# Fitting a nanobody to a RelE/StbE toxin

This site on the bacterial RelE/StbE replicon stabilization toxin sets hydrophobic strand residues beside arginines, acidic side chains and polar loops. A binder has to cover the greasy surface without taking water away from polar groups and leaving them unpaired.

Target sequence: MTWTVEWDDRARRELRQLDQQVQRDVLKYFSGRIATGKDPRSFGKPLQHELQGLWRYRIGNYRAICHIDNDHLVVLVVAIGHRRQVYQ

Starting nanobody: QVQLVESGGGSVQAGGSLRLSCAASGVTDRILYMGWFRQAPGKQREFVAAILRVGGITYYADSVKGRFTITRDNAKNTMYLQMDSLKPEDTAVYYCNALLADRGADATNYWGQGTQVTVSS

Predicted structure:
Amino acid sequence: MTWTVEWDDRARRELRQLDQQVQRDVLKYFSGRIATGKDPRSFGKPLQHELQGLWRYRIGNYRAICHIDNDHLVVLVVAIGHRRQVYQ
Amino acid sequence: QVQLVESGGGSVQAGGSLRLSCAASGVTDRILYMGWFRQAPGKQREFVAAILRVGGITYYADSVKGRFTITRDNAKNTMYLQMDSLKPEDTAVYYCNALLADRGADATNYWGQGTQVTVSS
């Protein structure tokens, strides 16, 4: 059984707003790690303990929030964006 | 920002039913999930149920499984909690909760003001 990566429509729009190289890096991050067959939770952090299916991932200066559907082996990306930085 | 307005609370005898509603307004397209927490006097706030934006996936606390049903009307950004077979132990203030992702994919919780549910023997 192999995990698949899917993108929610909003997350897909957010991805397209990033630089092209970042888009490629993000897509490669997920495809590369999912292709290994490892549990996708092994390279992320739970978002909230009551909602065991919501996970966050750090990709350089970017962060993704995913829903992990263990029954269907789907990693659904629901949000992506640049980690906030303070310019001072 | 999101505003959450609960309704449907009240008093009922044990074994009865209530239906709670939570209407969300504001930047609702960034909601990842909506759910319910409750707090009884002298106790910590505890999770009750949640429904995710994607696929209508639901989560329930063990104490309410089989008795409570959470649903969402995506067009109205309104969430419902059908509470059946109510017990005195379900007496609490019920809070609507929404988790939003900001533009940096950071998550922020928003809370309603709460609605009282009282279940008498």

The structures and binding effects described here are inferred by computation, and none is an experimental observation. Numbering runs sequentially along each chain and follows no antibody scheme. Each design is made from, and compared with, the running best, initially the starting nanobody.

## CDR contacts around target Asp8, Gln48 and Arg63

The first design changes binder Arg53 to His, Gly104 to Gln and Asp106 to Trp. Predicted affinity is essentially unchanged, so the starting nanobody stays. Salt bridges to target Asp8 and Arg63 go, as does the one from binder Asp29 to target Arg10. New packing, of Gln104 on target His82 and Trp106 on target Arg63, may compensate.

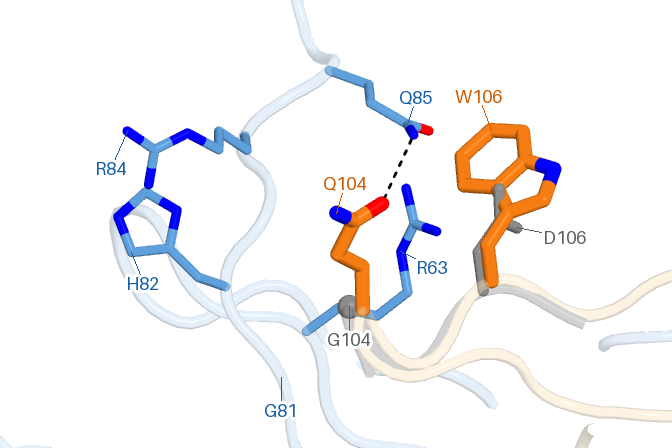
Gly104 to Gln and Asp106 to Trp near target Arg63 and His82, with old side chains gray, new ones orange and target residues blue. Throughout, dashed lines are the polar contacts of just the one model drawn; a bond that most other predictions lack is treated as absent in the text.

With Tyr33 to Phe, Ala50 to Val and Arg53 to Lys, predicted affinity decreases. Phe33 rests on target Leu54 but lacks the hydroxyl for a hydrogen bond to target Gln48. Lys53 keeps the charge yet loses arginine's links to target Asp8 and the Val78 backbone, and Val50 finds no lasting partner. Any of these changes could be responsible.

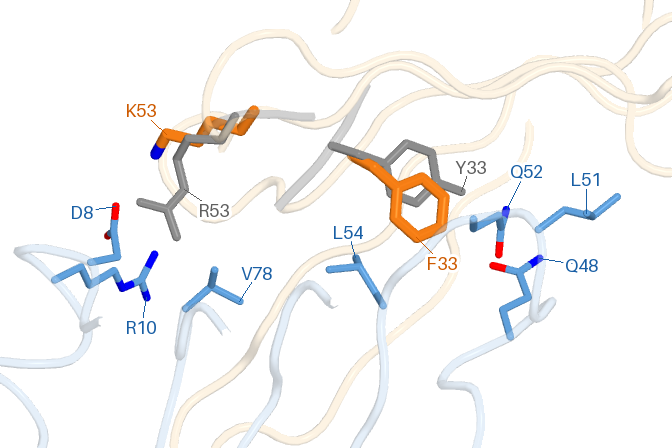
Tyr33 to Phe and Arg53 to Lys, with target Asp8, Gln48 and Leu54.

Combining Tyr33 to His, Arg53 to Ser and Gly104 to Asp lowers predicted affinity. Asp104 hydrogen-bonds to the backbone of target Arg84, but His33 gives up the bond to target Gln48 and the short Ser53 falls out of contact. The losses seem to outweigh the gains.

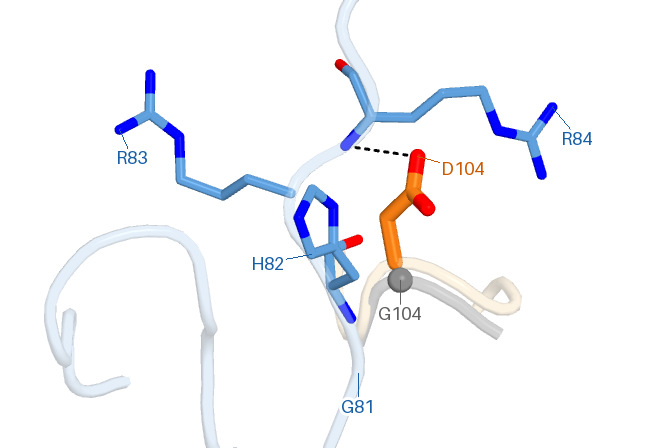
Gly104 to Asp beside target Arg83 and Arg84.

Next come Tyr33 to Phe, Val54 to Leu and Ala107 to Tyr, and predicted affinity decreases. Tyr107 bonds to the backbone of target Leu47, while position 54 shifts from hydrophobic target Leu76 to charged Asp8, plausibly a poorer neighbor for leucine. The hydrogen bond to target Gln48 and the salt bridge to target Arg10 also disappear.

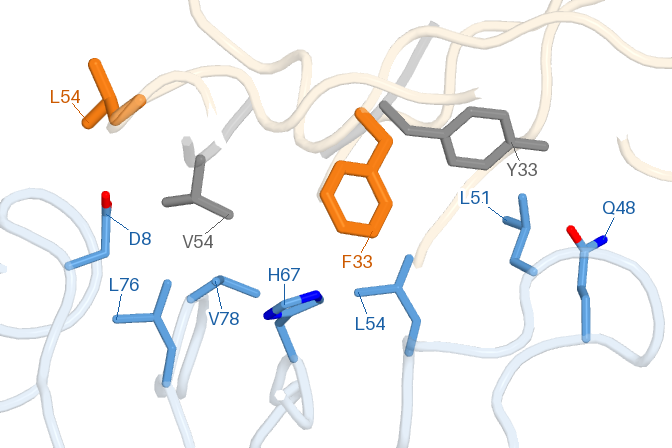
Tyr33 to Phe and Val54 to Leu, with target Asp8, Gln48 and Leu76.

Changing binder Asp106 to Thr alone leaves predicted affinity about level, and the change is not kept. A hydrogen bond replaces the salt bridge to target Arg63, suggesting that a neutral polar partner serves this arginine about as well as a charged one.

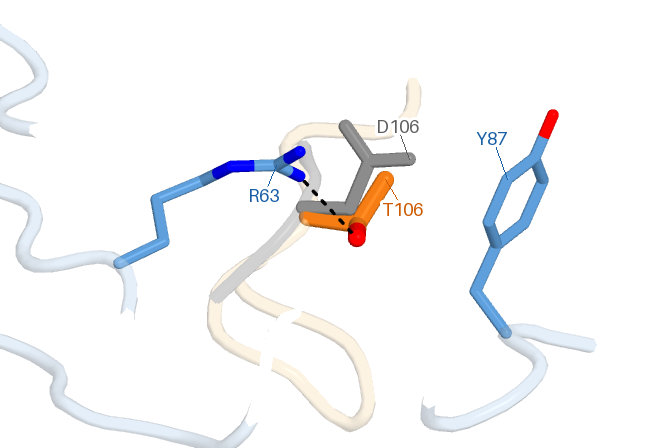
Asp106 to Thr near target Arg63 and Tyr87.

## The target loops around His82 and Leu51

When Asp29 to Tyr, Gly55 to Asn and Gly104 to Asn are made together, predicted affinity increases, and this design becomes the running best. Where Gly104 only grazes the target, Asn104 hydrogen-bonds to the backbone of target His82 and uses its own backbone to bond to target Arg63. Asn55 brushes target His67, while Tyr29 has no stable contact. The new bonds may outweigh lost salt bridges to target Arg10 and Asp8, though no change is isolated.

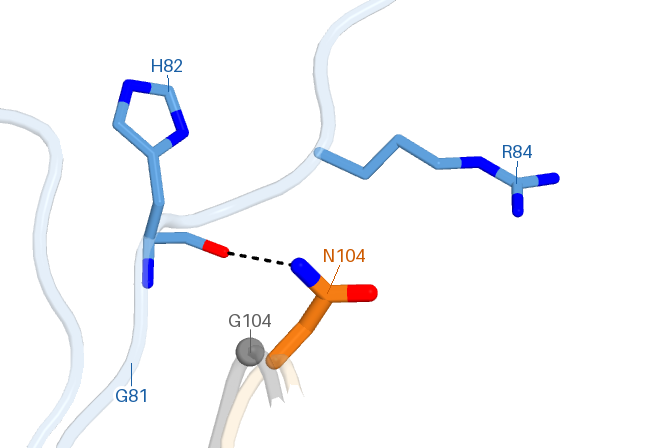
Gly104 to Asn beside target Gly81, His82 and Arg84.

A design with Ala50 to Arg, Tyr59 to His and Asn109 to Ile shows a decrease in predicted affinity. Arg50 bonds to the target backbone at Leu51 and Gln52, and Ile109 lies against target Gln48. However, His59 loses tyrosine's hydrogen bonds to target Gln52 and His67, and binder Val54 leaves target Leu76, which may cost more.

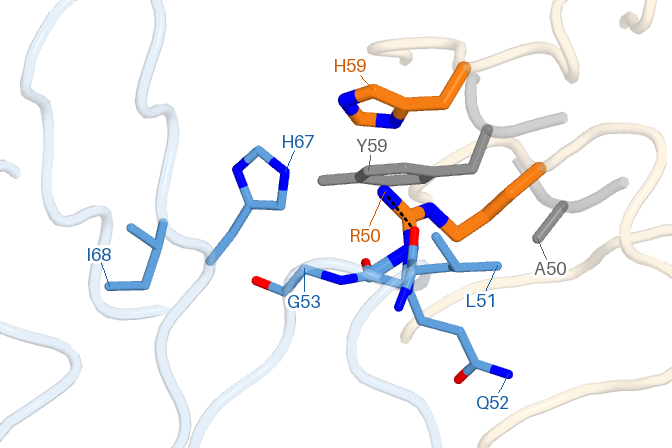
Tyr59 to His and Ala50 to Arg, with target Leu51, Gln52 and His67.

Binder Tyr33 to Ala, on its own, increases predicted affinity and is carried forward. Tyrosine bonds to target Gln48 and sits against Leu51 and Leu54, whereas alanine hardly reaches Leu51. Contacts are only lost, so they do not explain the gain. The result also cautions against blaming the earlier decreases on the missing Gln48 bond.

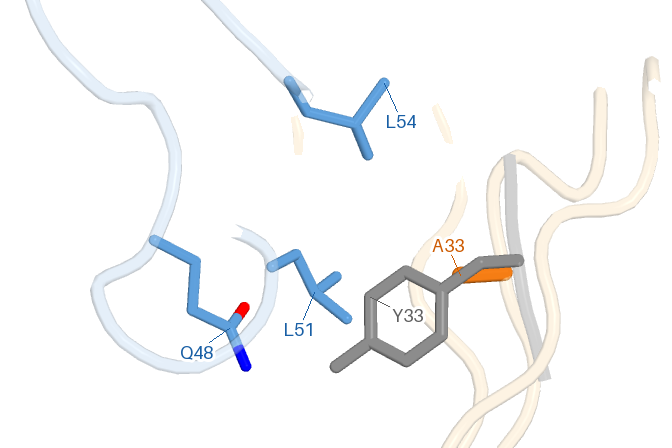
Tyr33 to Ala near target Gln48, Leu51 and Leu54.

After Leu52 to Tyr, Leu99 to Asp and Arg103 to His, predicted affinity decreases sharply. Tyr52 retains leucine's packing and bonds to the backbone of target Gln52, Asp99 bonds to target His49, and His103 stays peripheral. Meanwhile binder Phe47 loses its packing on target Glu50, Tyr59 its packing on target Leu51, and Asn104 its bond to target Arg63. These losses, or placing a carboxylate against target Leu54, could account for the drop.

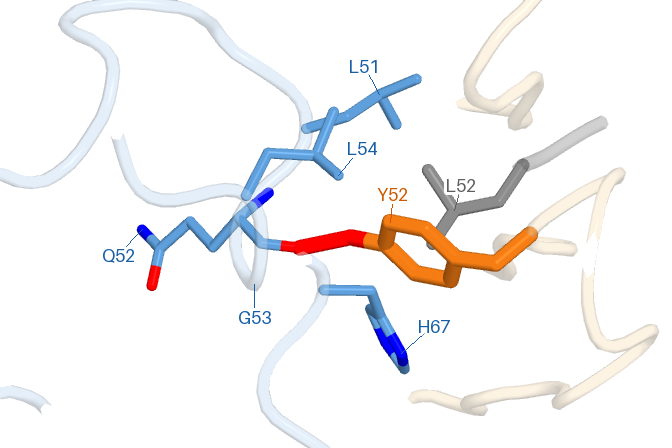
Leu52 to Tyr among target Gln52, Leu54 and His67.

The single change of binder Tyr59 to Asn decreases predicted affinity. Tyrosine covers target Leu51 and hydrogen-bonds to the Gly53 backbone, while asparagine only skims target Glu50 and Gln52. A polar group apparently needs the ring's reach and surface to be useful here.

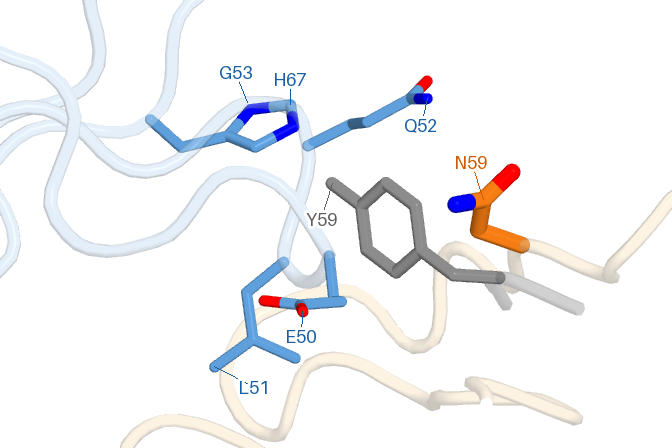
Tyr59 to Asn beside the target loop from Glu50 to Gly53.

## The target strands and neighboring Leu47

Leu32 to Ser, Val54 to Thr and Asn55 to Arg together bring a large decrease in predicted affinity. Thr54 adds a hydrogen bond to target Asp8, and Arg55 trades a bond to target His67 for a salt bridge with Glu6. But Ser32 loses leucine's contact with target Ile65, and binder Asn104 loses its bonds to target Arg63 and His82. The new polar pairs appear to be poor compensation.

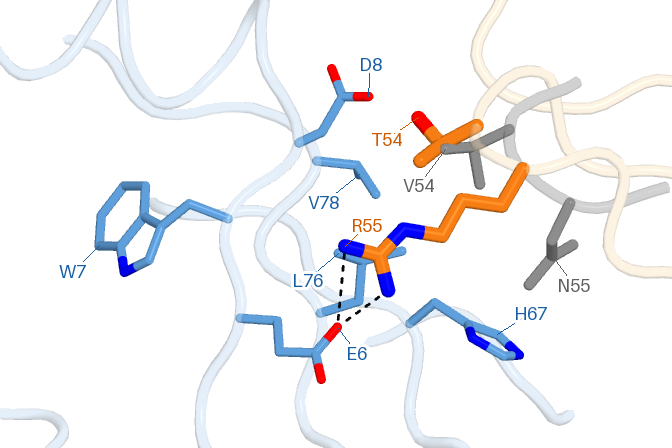
Val54 to Thr and Asn55 to Arg, with target Glu6, Asp8 and His67.

The next design changes Tyr29 to Asp, Ile57 to Val and Ala107 to Thr. Predicted affinity increases, making it the running best. The changed residues keep much the same contacts: positions 29 and 57 lightly touch target Arg10 and His67, respectively, and 107 rests on target Leu47. The benefit may be indirect, since binder Arg30 gains a backbone hydrogen bond to target Arg10, Arg103 settles against target Tyr87, and Asn104 bonds to the backbone of target Gln85.

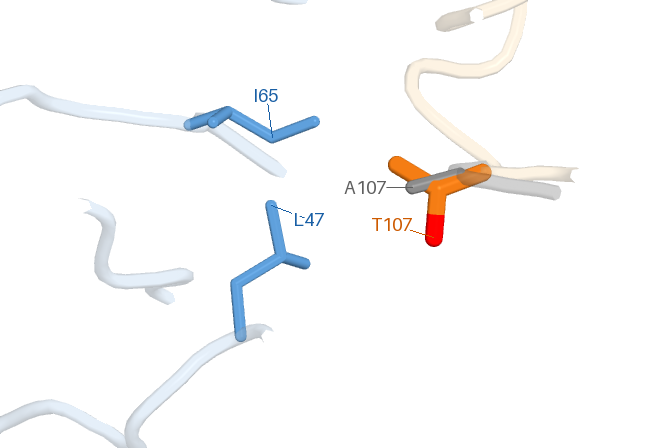
Ala107 to Thr near target Leu47 and Ile65.

With Asn55 to Gly, Asn104 to Asp and Thr107 to Val, predicted affinity falls steeply. Val107 preserves the contact with target Leu47, but Gly55 has no side chain to bond to target His67. Asp104 stays against target His82 and Arg83 without asparagine's hydrogen bonds. Lost polar pairing in CDR2 and CDR3 is a likely cause.

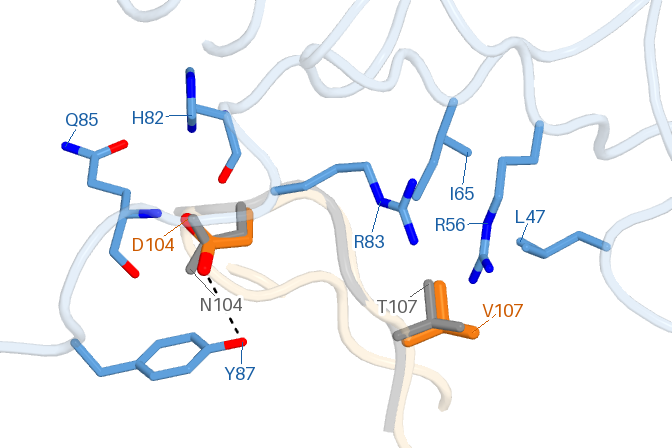
Asn104 to Asp and Thr107 to Val, with target Leu47, His82 and Arg83.

## The target's C-terminal segment and Leu51 loop

Binder Asn104 to Asp by itself decreases predicted affinity. Aspartate forms a salt bridge with target Arg84, but the bonds to target Arg63 and the His82 and Gln85 backbone are gone. An amide can donate hydrogen bonds to backbone carbonyls and a carboxylate cannot, which may explain why matching this loop's positive charge is not enough.

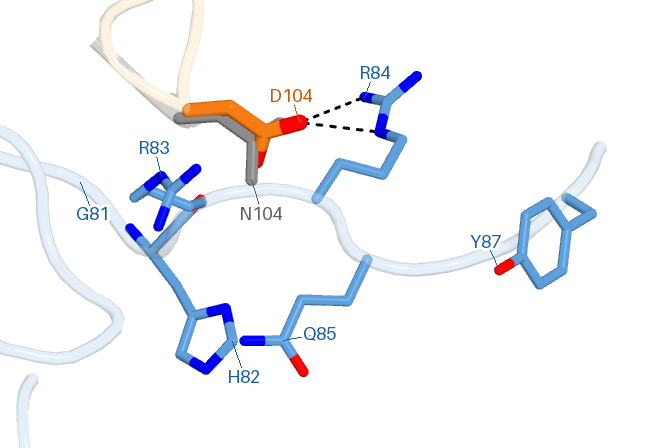
Asn104 to Asp beside target His82, Arg84 and Gln85.

For Asp29 to Leu, Tyr59 to Thr and Asn109 to His, the decrease in predicted affinity is large. Thr59 touches target Gln52 in place of tyrosine's contacts with Leu51 and Gly53, while Leu29 and His109 offer little contact. Binder Asn55 also loses its bond to target His67. This fits a preference for Tyr59, though the other changes may contribute.

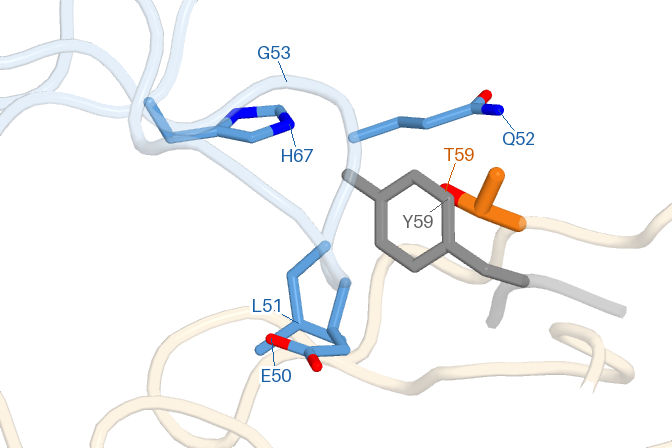
Tyr59 to Thr near target Leu51, Gln52 and Gly53.

Changing only binder Ala105 to Gln reduces predicted affinity. Glutamine lies against the same target residues, Arg63, Ile65, Ala79 and Ile80, and adds a bond to the Ile80 backbone. Yet the binder backbone at 104 and 105 no longer bonds to target Arg63, suggesting that the larger side chain displaces CDR3.

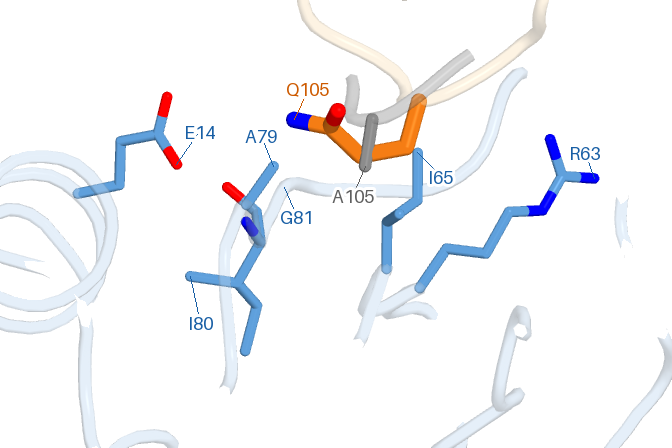
Ala105 to Gln among target Arg63, Ile65, Ala79 and Ile80.

## The interface as a whole

The best design overall is the one formed by Tyr29 to Asp, Ile57 to Val and Ala107 to Thr, and its predicted affinity is far above that of the starting nanobody. It also carries Tyr33 to Ala, Gly55 to Asn and Gly104 to Asn, while position 29 is back to its original aspartate. Its interface is modelled with confidence.

Final sequence: QVQLVESGGGSVQAGGSLRLSCAASGVTDRILAMGWFRQAPGKQREFVAAILRVNGVTYYADSVKGRFTITRDNAKNTMYLQMDSLKPEDTAVYYCNALLADRNADTTNYWGQGTQVTVSS

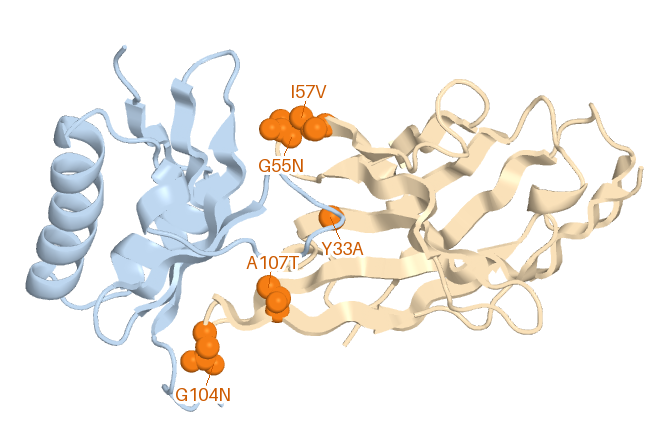
The final complex, with the target pale blue, the binder pale orange and side chains that differ from the start as orange spheres.

The predictions favor an amide at binder position 104 to pair with the backbone of the target's His82 loop, a small residue at 105 beside target Arg63, and tyrosine at 59 to span target Leu51 and Gly53. Alanine is preferred to tyrosine at 33, and either aspartate or threonine serves at 106. Each of these rests on a single change.

Less directly, they favor keeping hydrophobic Leu32, Leu52 and Val54 against the target's strands, Asn55 on target His67, Arg53 on target Asp8 and Thr107 on target Leu47. Framework Phe37 and Phe47, never varied, lie against target Glu50. The changes to avoid are a shorter side chain at 59, more bulk at 105, and a new salt bridge that comes at the cost of CDR3's backbone hydrogen bonds.